# Shaping a minibinder against an ABC transporter ATPase

The surface covered by this 64-residue minibinder was a patch of helices, loops and short stretches of strand on an ABC transporter ATPase from unclassified Flavobacteriaceae. It combined nonpolar side chains with charged ones, many of them basic. Every structure and binding outcome described here came from computation, and none was measured in the laboratory.

Target sequence, possibly a single domain: MVVPFSQLPDHSRIWIYPSSRRFTDSEMVQLQSDIEQFLTDWTAHGASLSAGYCIPHQQFIVFSLDEANQQATGCSIDKSVHFIQALEQSLSVRLLDKMNVHYSQDGTIQVVDLKVFKKMSKSGQVLPSTTVFNHLVTTKAEFESHWETSADQSWHSRYF

Starting binder: MEIVKEMARYLLKYLGFDLKRFKDVVGDDEEEALALILLFLPDEMSIEEIRRNFKELFRYLKSQ

A model of the two together, with the target as the first chain:
């Protein structure tokens, strides 16, 4: 069943699909509808499965699934990737490219190729204190405490 | 090994892994390569399984 993201327990699994651009307000309405339908269908085969979502900053699609009592064997990863690929085409965005770096600068989220981010670190355009988005987090607890964090508290620290 | 080839096939064909871009970014840096591979591999594979096969996987990807 679909539940509010805030009600899912700390051990819930997280998937993050970072967008290459911020979604428009009309795209947000469409996304909320499409995601609710997808999560309903995705959890329909698991009697005890609970799923939720959020779209932080109007730029990141985040799914969460409570697997505490069941493995998500009925929740095919291929089905979730297929859904995201369909969103990429309908919205003309990238959501599966995790070799881009999302970071915050001057109150806005920037997206650059990892190679560019590395050059920016050498020139001082980004710093160890720069806020980055650490997409290696896998649980709701990690997402809430380690996802939006300084570069020196993330795997990005290696570039400084 | 067959699991290494399966991991590589999945990275290259299903998850949008760009091999040329990957090689250009990481060179021979194993820690960076592992971080990027962990971002792309599916949840069915445990972190321990990925780490156990990592060196062979990295060599295989560089040879492609």
């Amino acid at each position: 069943m679909v539940v509010p993201f805030s009600q899912l327990p700390d051990h819930s699994r997280i998937w993050i699909y970072p967008s290459s651009r911020r979604f428009t307000d009309s795209e947000m309405v469409q996304l909320q509808s499409d995601i609710e339908q997808f999560l309903t269908d995705w959890t329909a085969h698991g009697a005890s499965l609970s799923a939720g979502y959020c779209i932080p900053h109007q730029q990141f699609i985040v799914f969460s699934l409570d697997e505490a009592n069941q493995q998500a064997t009925g929740c095919s990863i291929d089905k979730s990737v297929h859904f995201i690929q369909a969103l990429e085409q309908s919205l003309s965005v990238r959501l599966l490219d995790k070799m881009n770096v999302h970071y915050s600068q001057d109150g806005t989220i920037q997206v650059v190729d990892l190679k560019v981010f590395k050059k920016m670190s050498k020139s001082g355009q980004v710093l160890p204190s720069t806020t980055v988005f650490n997409h290696l987090v896998t649980t709701k607890a990690e997402f809430e405490s380690h996802w939006e964090t300084s570069a020196d508290q993330s795997w990005h620290s290696r570039y400084f | 090994m067959e699991i290494v080839k399966e991991m590589a096939r999945y990275l290259l064909k299903y998850l949008g892994f760009d091999l040329k871009r990957f090689k250009d970014v990481v060179g021979d840096d194993e820690e960076e390569a592992l971080a990027l591979i962990l971002l792309f591999l599916p949840d069915e594979m445990s972190i321990e399984e990925i780490r156990r096969n990592f060196k062979e996987l990295f060599r295989y990807l560089k040879s492609q």

The target's M99, L114, L136 and W155 offered nonpolar packing to binder residues V25, L36, L39 and F40. The target's basic R13, K115, K118 and R158 paired with acidic binder side chains, while its D97 and D113 formed salt bridges with binder R21. Each variant was built on the template, meaning the best design up to that point, and compared with it.

## 1. D24A/D29Y

When the starting binder was edited by D24A/D29Y, it was predicted to bind much less strongly. D24, in helix 2, had formed a salt bridge with target K115, and D29, in the following loop, with target R158. Neither replacement carried a charge, so lost electrostatic pairing was a likely cause. The variant could not be placed reliably on the target, and the shares of the two substitutions could not be separated.

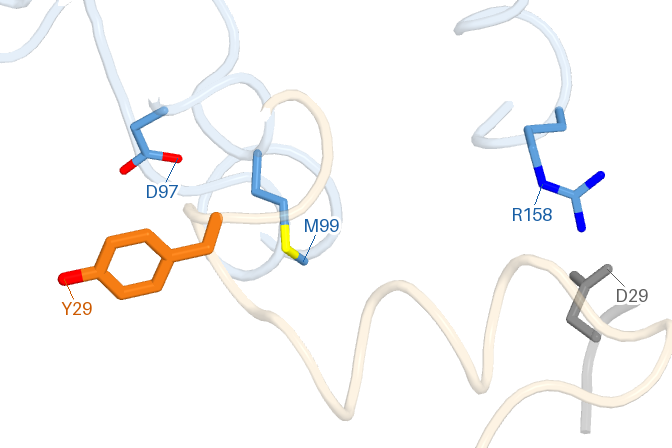
D29Y laid onto the earlier design's pose, with the old side chain gray, the new one orange, and target D97, M99 and R158 blue. Here and below, any dashes link polar atoms that lie close in one sampled model; the text goes by what most predictions agree on, which may be fewer bonds.

## 2. F22V

F22V, when placed in the template, shifted predicted binding unfavorably. F22 in helix 2 had only grazed target M99, yet with valine there the binding mode became uncertain. So slight a contact hardly explained the loss. The large ring may have supported the binder's own fold, and β-branched valine is also a poorer helix former.

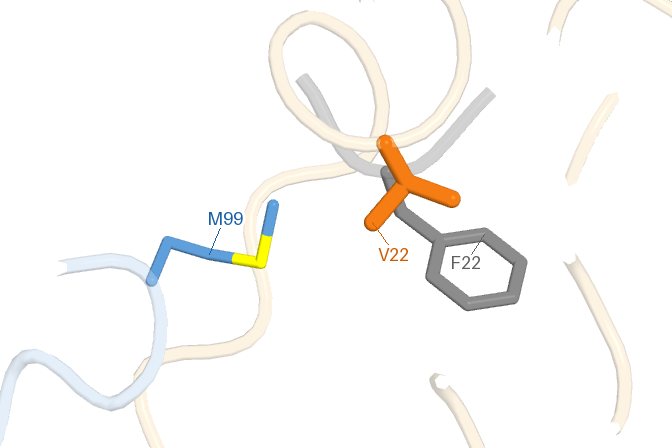
F22V beside target M99.

## 3. L39W

The L39W variant showed essentially unchanged predicted binding. L39 in helix 3 had rested against target H135, L136 and W155. Tryptophan kept those partners and reached target K98, while binder D24 lost its packing against target K115. The site apparently had room for a larger nonpolar group without rewarding it, and the template kept leucine.

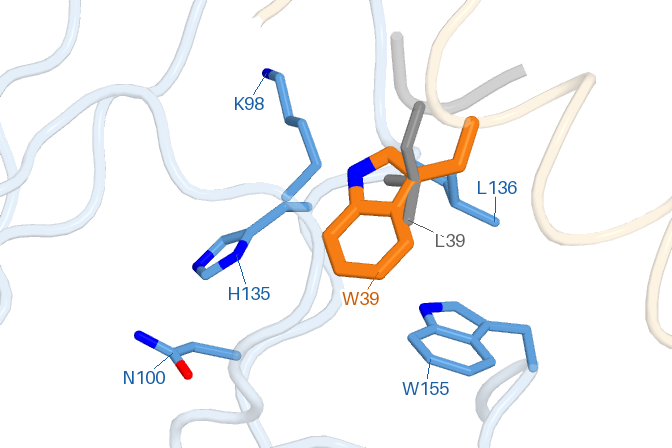
L39W among target K98, N100, H135, L136 and W155.

## 4. L39V/E44R

The computed outcome of L39V/E44R was no real change in binding. The shorter V39 gave up target H135 and W155, kept L136, and met K98 through packing and a hydrogen bond from its own backbone. In the loop after helix 3, E44 had lain against target I77, whereas R44 formed a salt bridge with target D78. A loss and a gain may have cancelled, and neither substitution was kept.

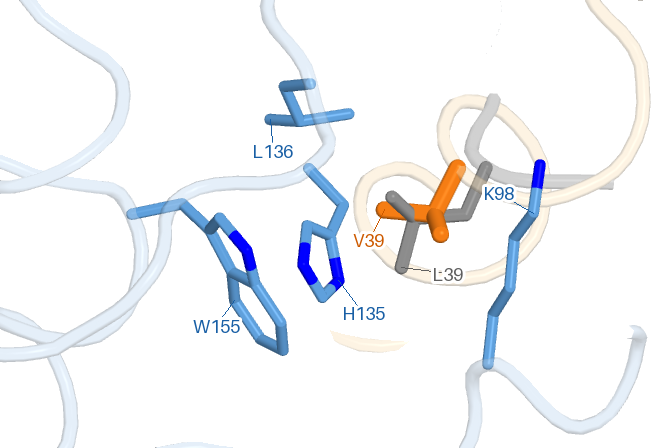
L39V with target K98, H135, L136 and W155.

## 5. F40Y

The F40Y variant was expected to bind more strongly. Like phenylalanine, tyrosine at this helix 3 position packed against target K98 and M99, but its hydroxyl also formed a hydrogen bond with the K98 backbone. Binder F17 and F22 settled onto target M99 and the backbone of binder L39 bonded to target K98, although binder R21 lost its hydrogen bond to target N100.

The benefit plausibly came from adding a directional polar contact while preserving the ring's packing. This variant became the template.

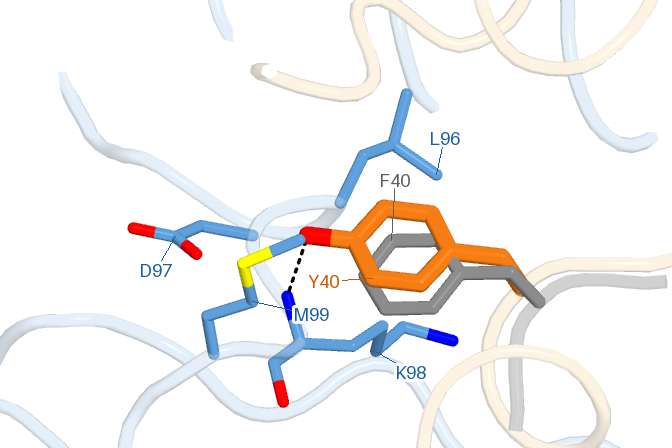
F40Y beside target L96, D97, K98 and M99.

## 6. D29L

With D29L introduced, the new template was predicted to bind far less strongly. Leucine is close to aspartate in size but could not replace its salt bridge to target R158, and no dependable bound arrangement emerged. This single substitution suggested that the loop needed its aspartate, and that losing D29 could have accounted for much of the result in variant 1.

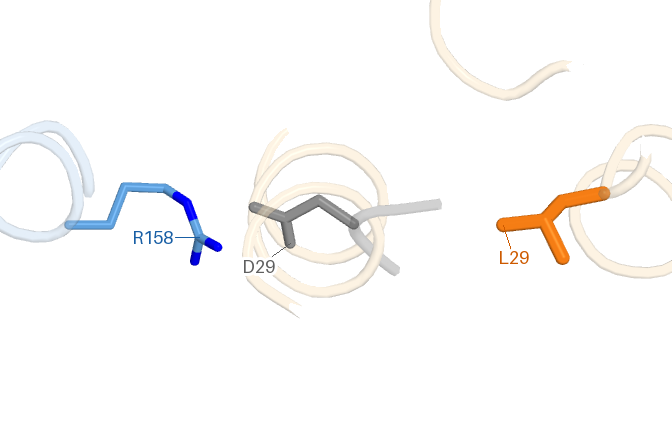
D29L laid onto the earlier design's pose, near target R158.

## 7. D24N

Placing D24N in the template moved modelled binding in an unfavorable direction. D24 had both packed against target K115 and paired with its charge, whereas N24 scarcely reached it. Because asparagine keeps nearly the same shape, the missing charge was the likely cause. Contacts gained elsewhere, from binder R21 to target N100 and binder D43 to target W15, did not compensate.

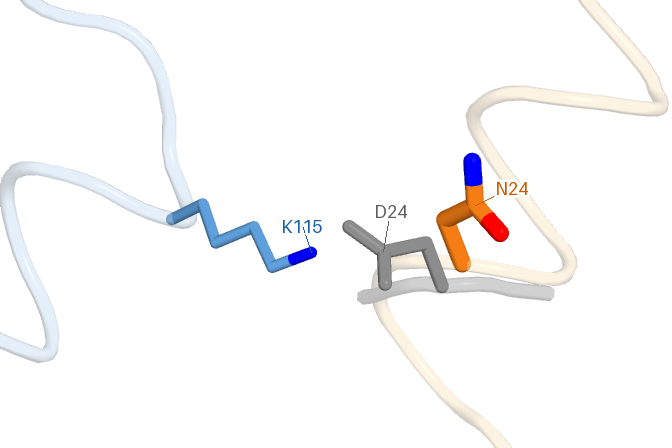
D24N next to target K115.

## 8. L38F

The L38F variant showed reduced binding in the prediction. Both leucine and phenylalanine at this helix 3 position made only glancing contact with target L136, and binder R21 regained its hydrogen bond to target N100. The interface contacts did not explain the decline.

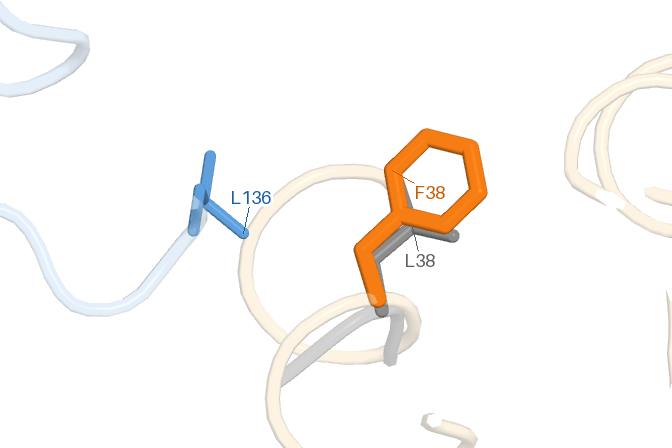
L38F near target L136.

## 9. V25Q/L39W

The predicted outcome of V25Q/L39W was a large loss of binding. V25 in helix 2 had packed against target L114, with its backbone hydrogen-bonded to target K118, while L39 had contacted target K98, H135 and L136. The variant's position on the target was too uncertain to assign new contacts.

Since L39W had been tolerated in variant 3, suspicion fell on the polar glutamine at a nonpolar contact. That earlier template lacked Y40, however, so a contribution from tryptophan remained possible.

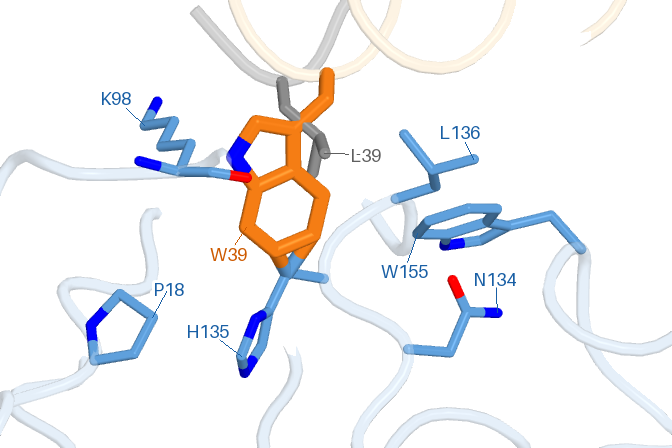
L39W with target P18, K98, N134, H135, L136 and W155.

## 10. D24Y

The D24Y variant was expected to bind much less strongly. Tyrosine still lay against target K115 but made no salt bridge. Binder V25 also lost its backbone hydrogen bond to target K118, and binder E32 its packing against target Y159, although binder Y14 reached target D78 and binder R21 bonded to target N100. As with D24N, the charge seemed to matter, and the bulky ring may have added to the cost by disturbing neighboring contacts.

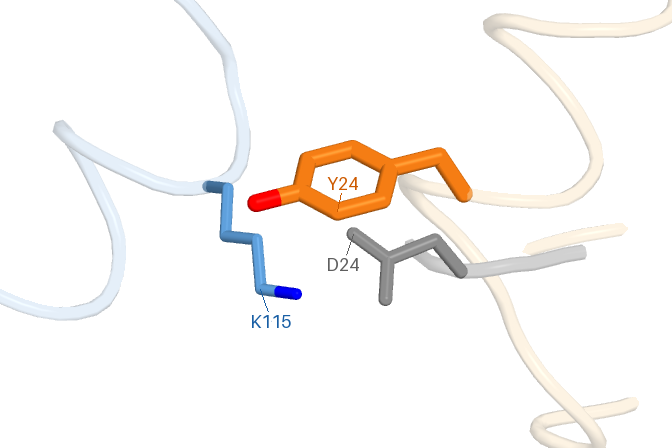
D24Y next to target K115.

## 11. E32R/L36Y

When the template was edited by E32R/L36Y, it was predicted to bind far more weakly. In helix 3, E32 had formed a salt bridge with target K118, hydrogen-bonded to Y159 and packed against R158, while binder L36 had rested on target L114. No trustworthy complex was obtained. Arginine could have been repelled by the basic patch, or tyrosine could have crowded a site suited to leucine, but the pair did not distinguish these explanations.

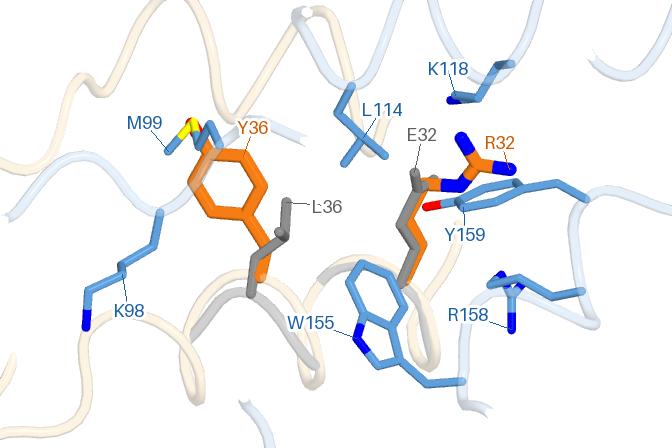
E32R/L36Y laid onto the earlier design's pose, with target K98, M99, L114, K118, W155, R158 and Y159.

## 12. L39V

L39V, placed alone in the template, shifted computed binding unfavorably. Valine retained the packing against target K98, H135 and L136 and the backbone hydrogen bond to K98, and binder R21 and L36 gained contacts with target N100 and W155, respectively. The contacts therefore gave no clear reason. Valine may have filled the site less fully or suited the helix less well, a cost perhaps masked in variant 4 by E44R or by the different template.

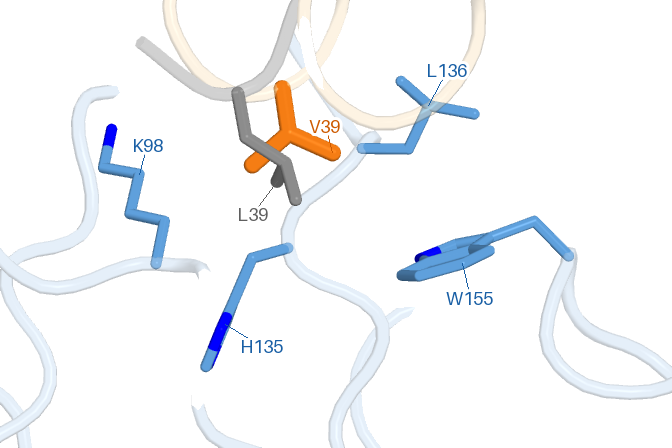
L39V among target K98, H135, L136 and W155.

## 13. L15P

The L15P variant showed improved predicted binding. In the loop after helix 1, leucine had packed against target V81, whereas proline also engaged target Q85 and L96. Binder Y14 came onto L96 as well, though the backbone hydrogen bond from binder L39 to target K98 was lost. Proline restricts the backbone and may have held the loop in a shape that matched this surface. L15P was carried forward alongside F40Y.

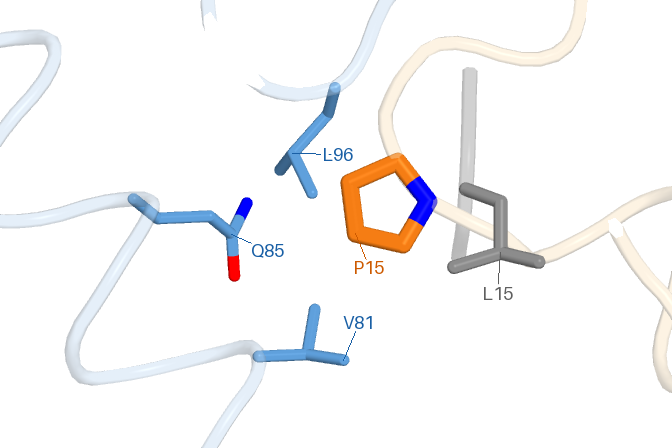
L15P with target V81, Q85 and L96.

## 14. E31Y/I47N

The modelled outcome of E31Y/I47N was a severe loss of binding. E31 in helix 3 had formed a salt bridge with target R158, while I47 in helix 4 had only brushed target T138. The variant had no well-defined placement. Removing an acidic partner of R158 echoed D29L, but exchanging isoleucine for polar asparagine could also have weakened the binder's fold.

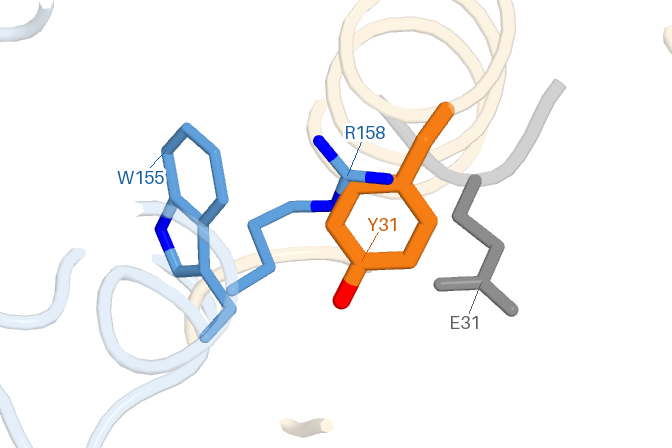
E31Y laid onto the earlier design's pose, near target W155 and R158.

## 15. G16V

The G16V variant was expected to bind less strongly. Loop residue G16 had made marginal contact with target L96 and D97. Valine packed against L96, but binder P15 lost target V81 and Q85, and binder D24 lost its packing against target K115. Glycine can adopt backbone angles that valine cannot easily reach, so the new contact probably came at the expense of the loop's shape.

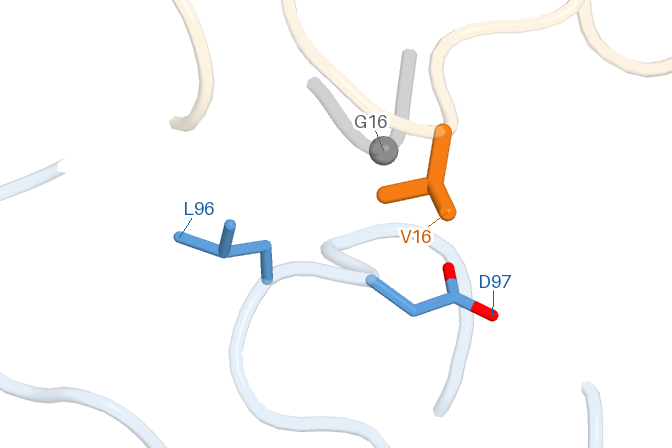
G16V beside target L96 and D97.

## 16. Y10R/A35I

Once edited by Y10R/A35I, the binder was predicted to bind more strongly. Y10 in helix 1 had skimmed target I77, and R10 made no persistent target contact. In helix 3, I35 packed against target W155 as alanine had. Binder E31 and E32 gained packing against target R158 and L114, respectively, while binder D24 lost its packing against target K115.

Fuller coverage of the tryptophan by isoleucine was a reasonable explanation, but neither substitution was tested alone. Both entered the template.

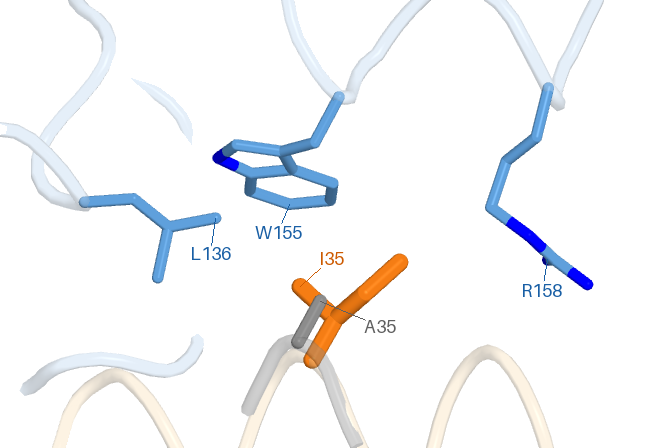
A35I with target L136, W155 and R158.

## 17. E32I

E32I, when placed in the template, left predicted binding about where it was. Glutamate's salt bridge to target K118 and hydrogen bond to target Y159 disappeared, as did the backbone bond from binder V25 to K118. Packing moved from target L114, K118 and Y159 to W155, R158 and Y159. Nonpolar contact apparently made up for the lost polar interactions, and the template kept E32.

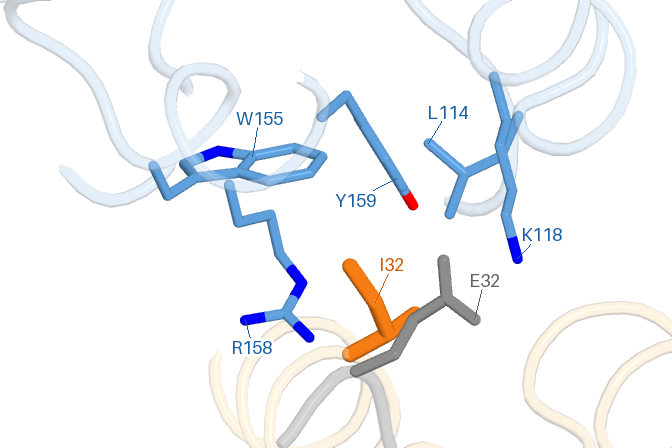
E32I among target L114, K118, W155, R158 and Y159.

## 18. P42K

The computed outcome of P42K was a gain in binding. P42, at the end of helix 3, had made no lasting contact with the target. Lysine packed against target L136 and hydrogen-bonded to the backbone of target H135 and V137, while its own backbone bonded to target R13. Binder D43 exchanged a hydrogen bond to target W15 and packing against I77 for a salt bridge with K98, and binder E44 came against target I77.

Lysine's long chain and terminal amine seemed well suited to lying along a leucine and reaching backbone carbonyls, and removing proline may have let the neighboring loop adjust. P42K was kept.

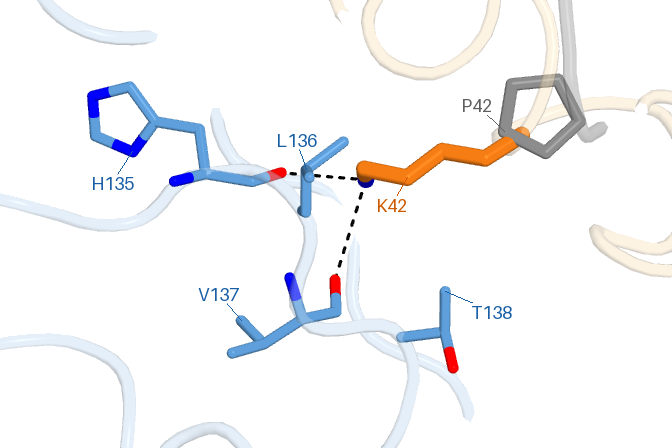
P42K beside target H135, L136, V137 and T138.

## The final design and what the target favored

The best design overall was variant 18, which carried Y10R/L15P/A35I/F40Y/P42K. It was predicted to bind far better than the starting binder, and its interface was modelled with confidence.

Final binder: MEIVKEMARRLLKYPGFDLKRFKDVVGDDEEEALILILLYLKDEMSIEEIRRNFKELFRYLKSQ

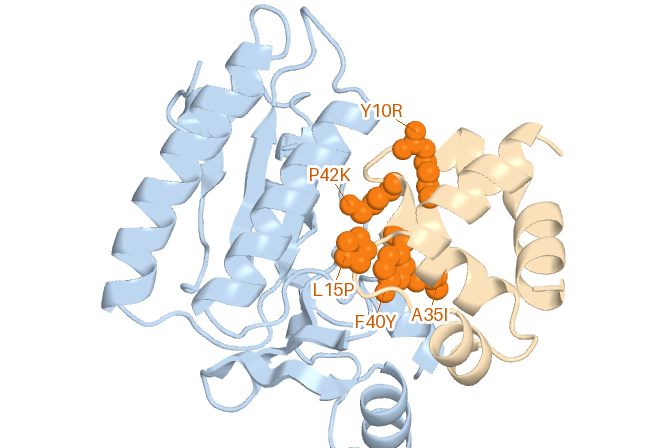
The final complex, with the target pale blue, the binder pale orange, and side chains that differ from the start shown as orange spheres.

The predictions favored acidic binder residues facing the target's basic side chains: D24 for target K115, and D29, probably with E31, for target R158. Binder R21 supplied the opposite charge to target D97 and D113, though it was never varied. Position 32 accepted either glutamate or isoleucine.

Across target M99, L114, L136 and W155, the favored design presented nonpolar F17, F22, V25, I35, L36 and L39. The predictions also rewarded side chains that combined packing with hydrogen bonds to the target's loop backbone, namely tyrosine at binder position 40 and lysine at 42. Near target V81, Q85 and L96, they preferred a binder loop with proline at 15 and glycine at 16.

The changes to avoid, by these predictions, were removing the charge at binder positions 24 or 29, placing valine at 16, 22 or, on its own, 39, and enlarging L38 to phenylalanine. Glutamine at 25, tyrosine at 31 or 36, arginine at 32 and asparagine at 47 were also suspect, although each was seen only as part of a pair.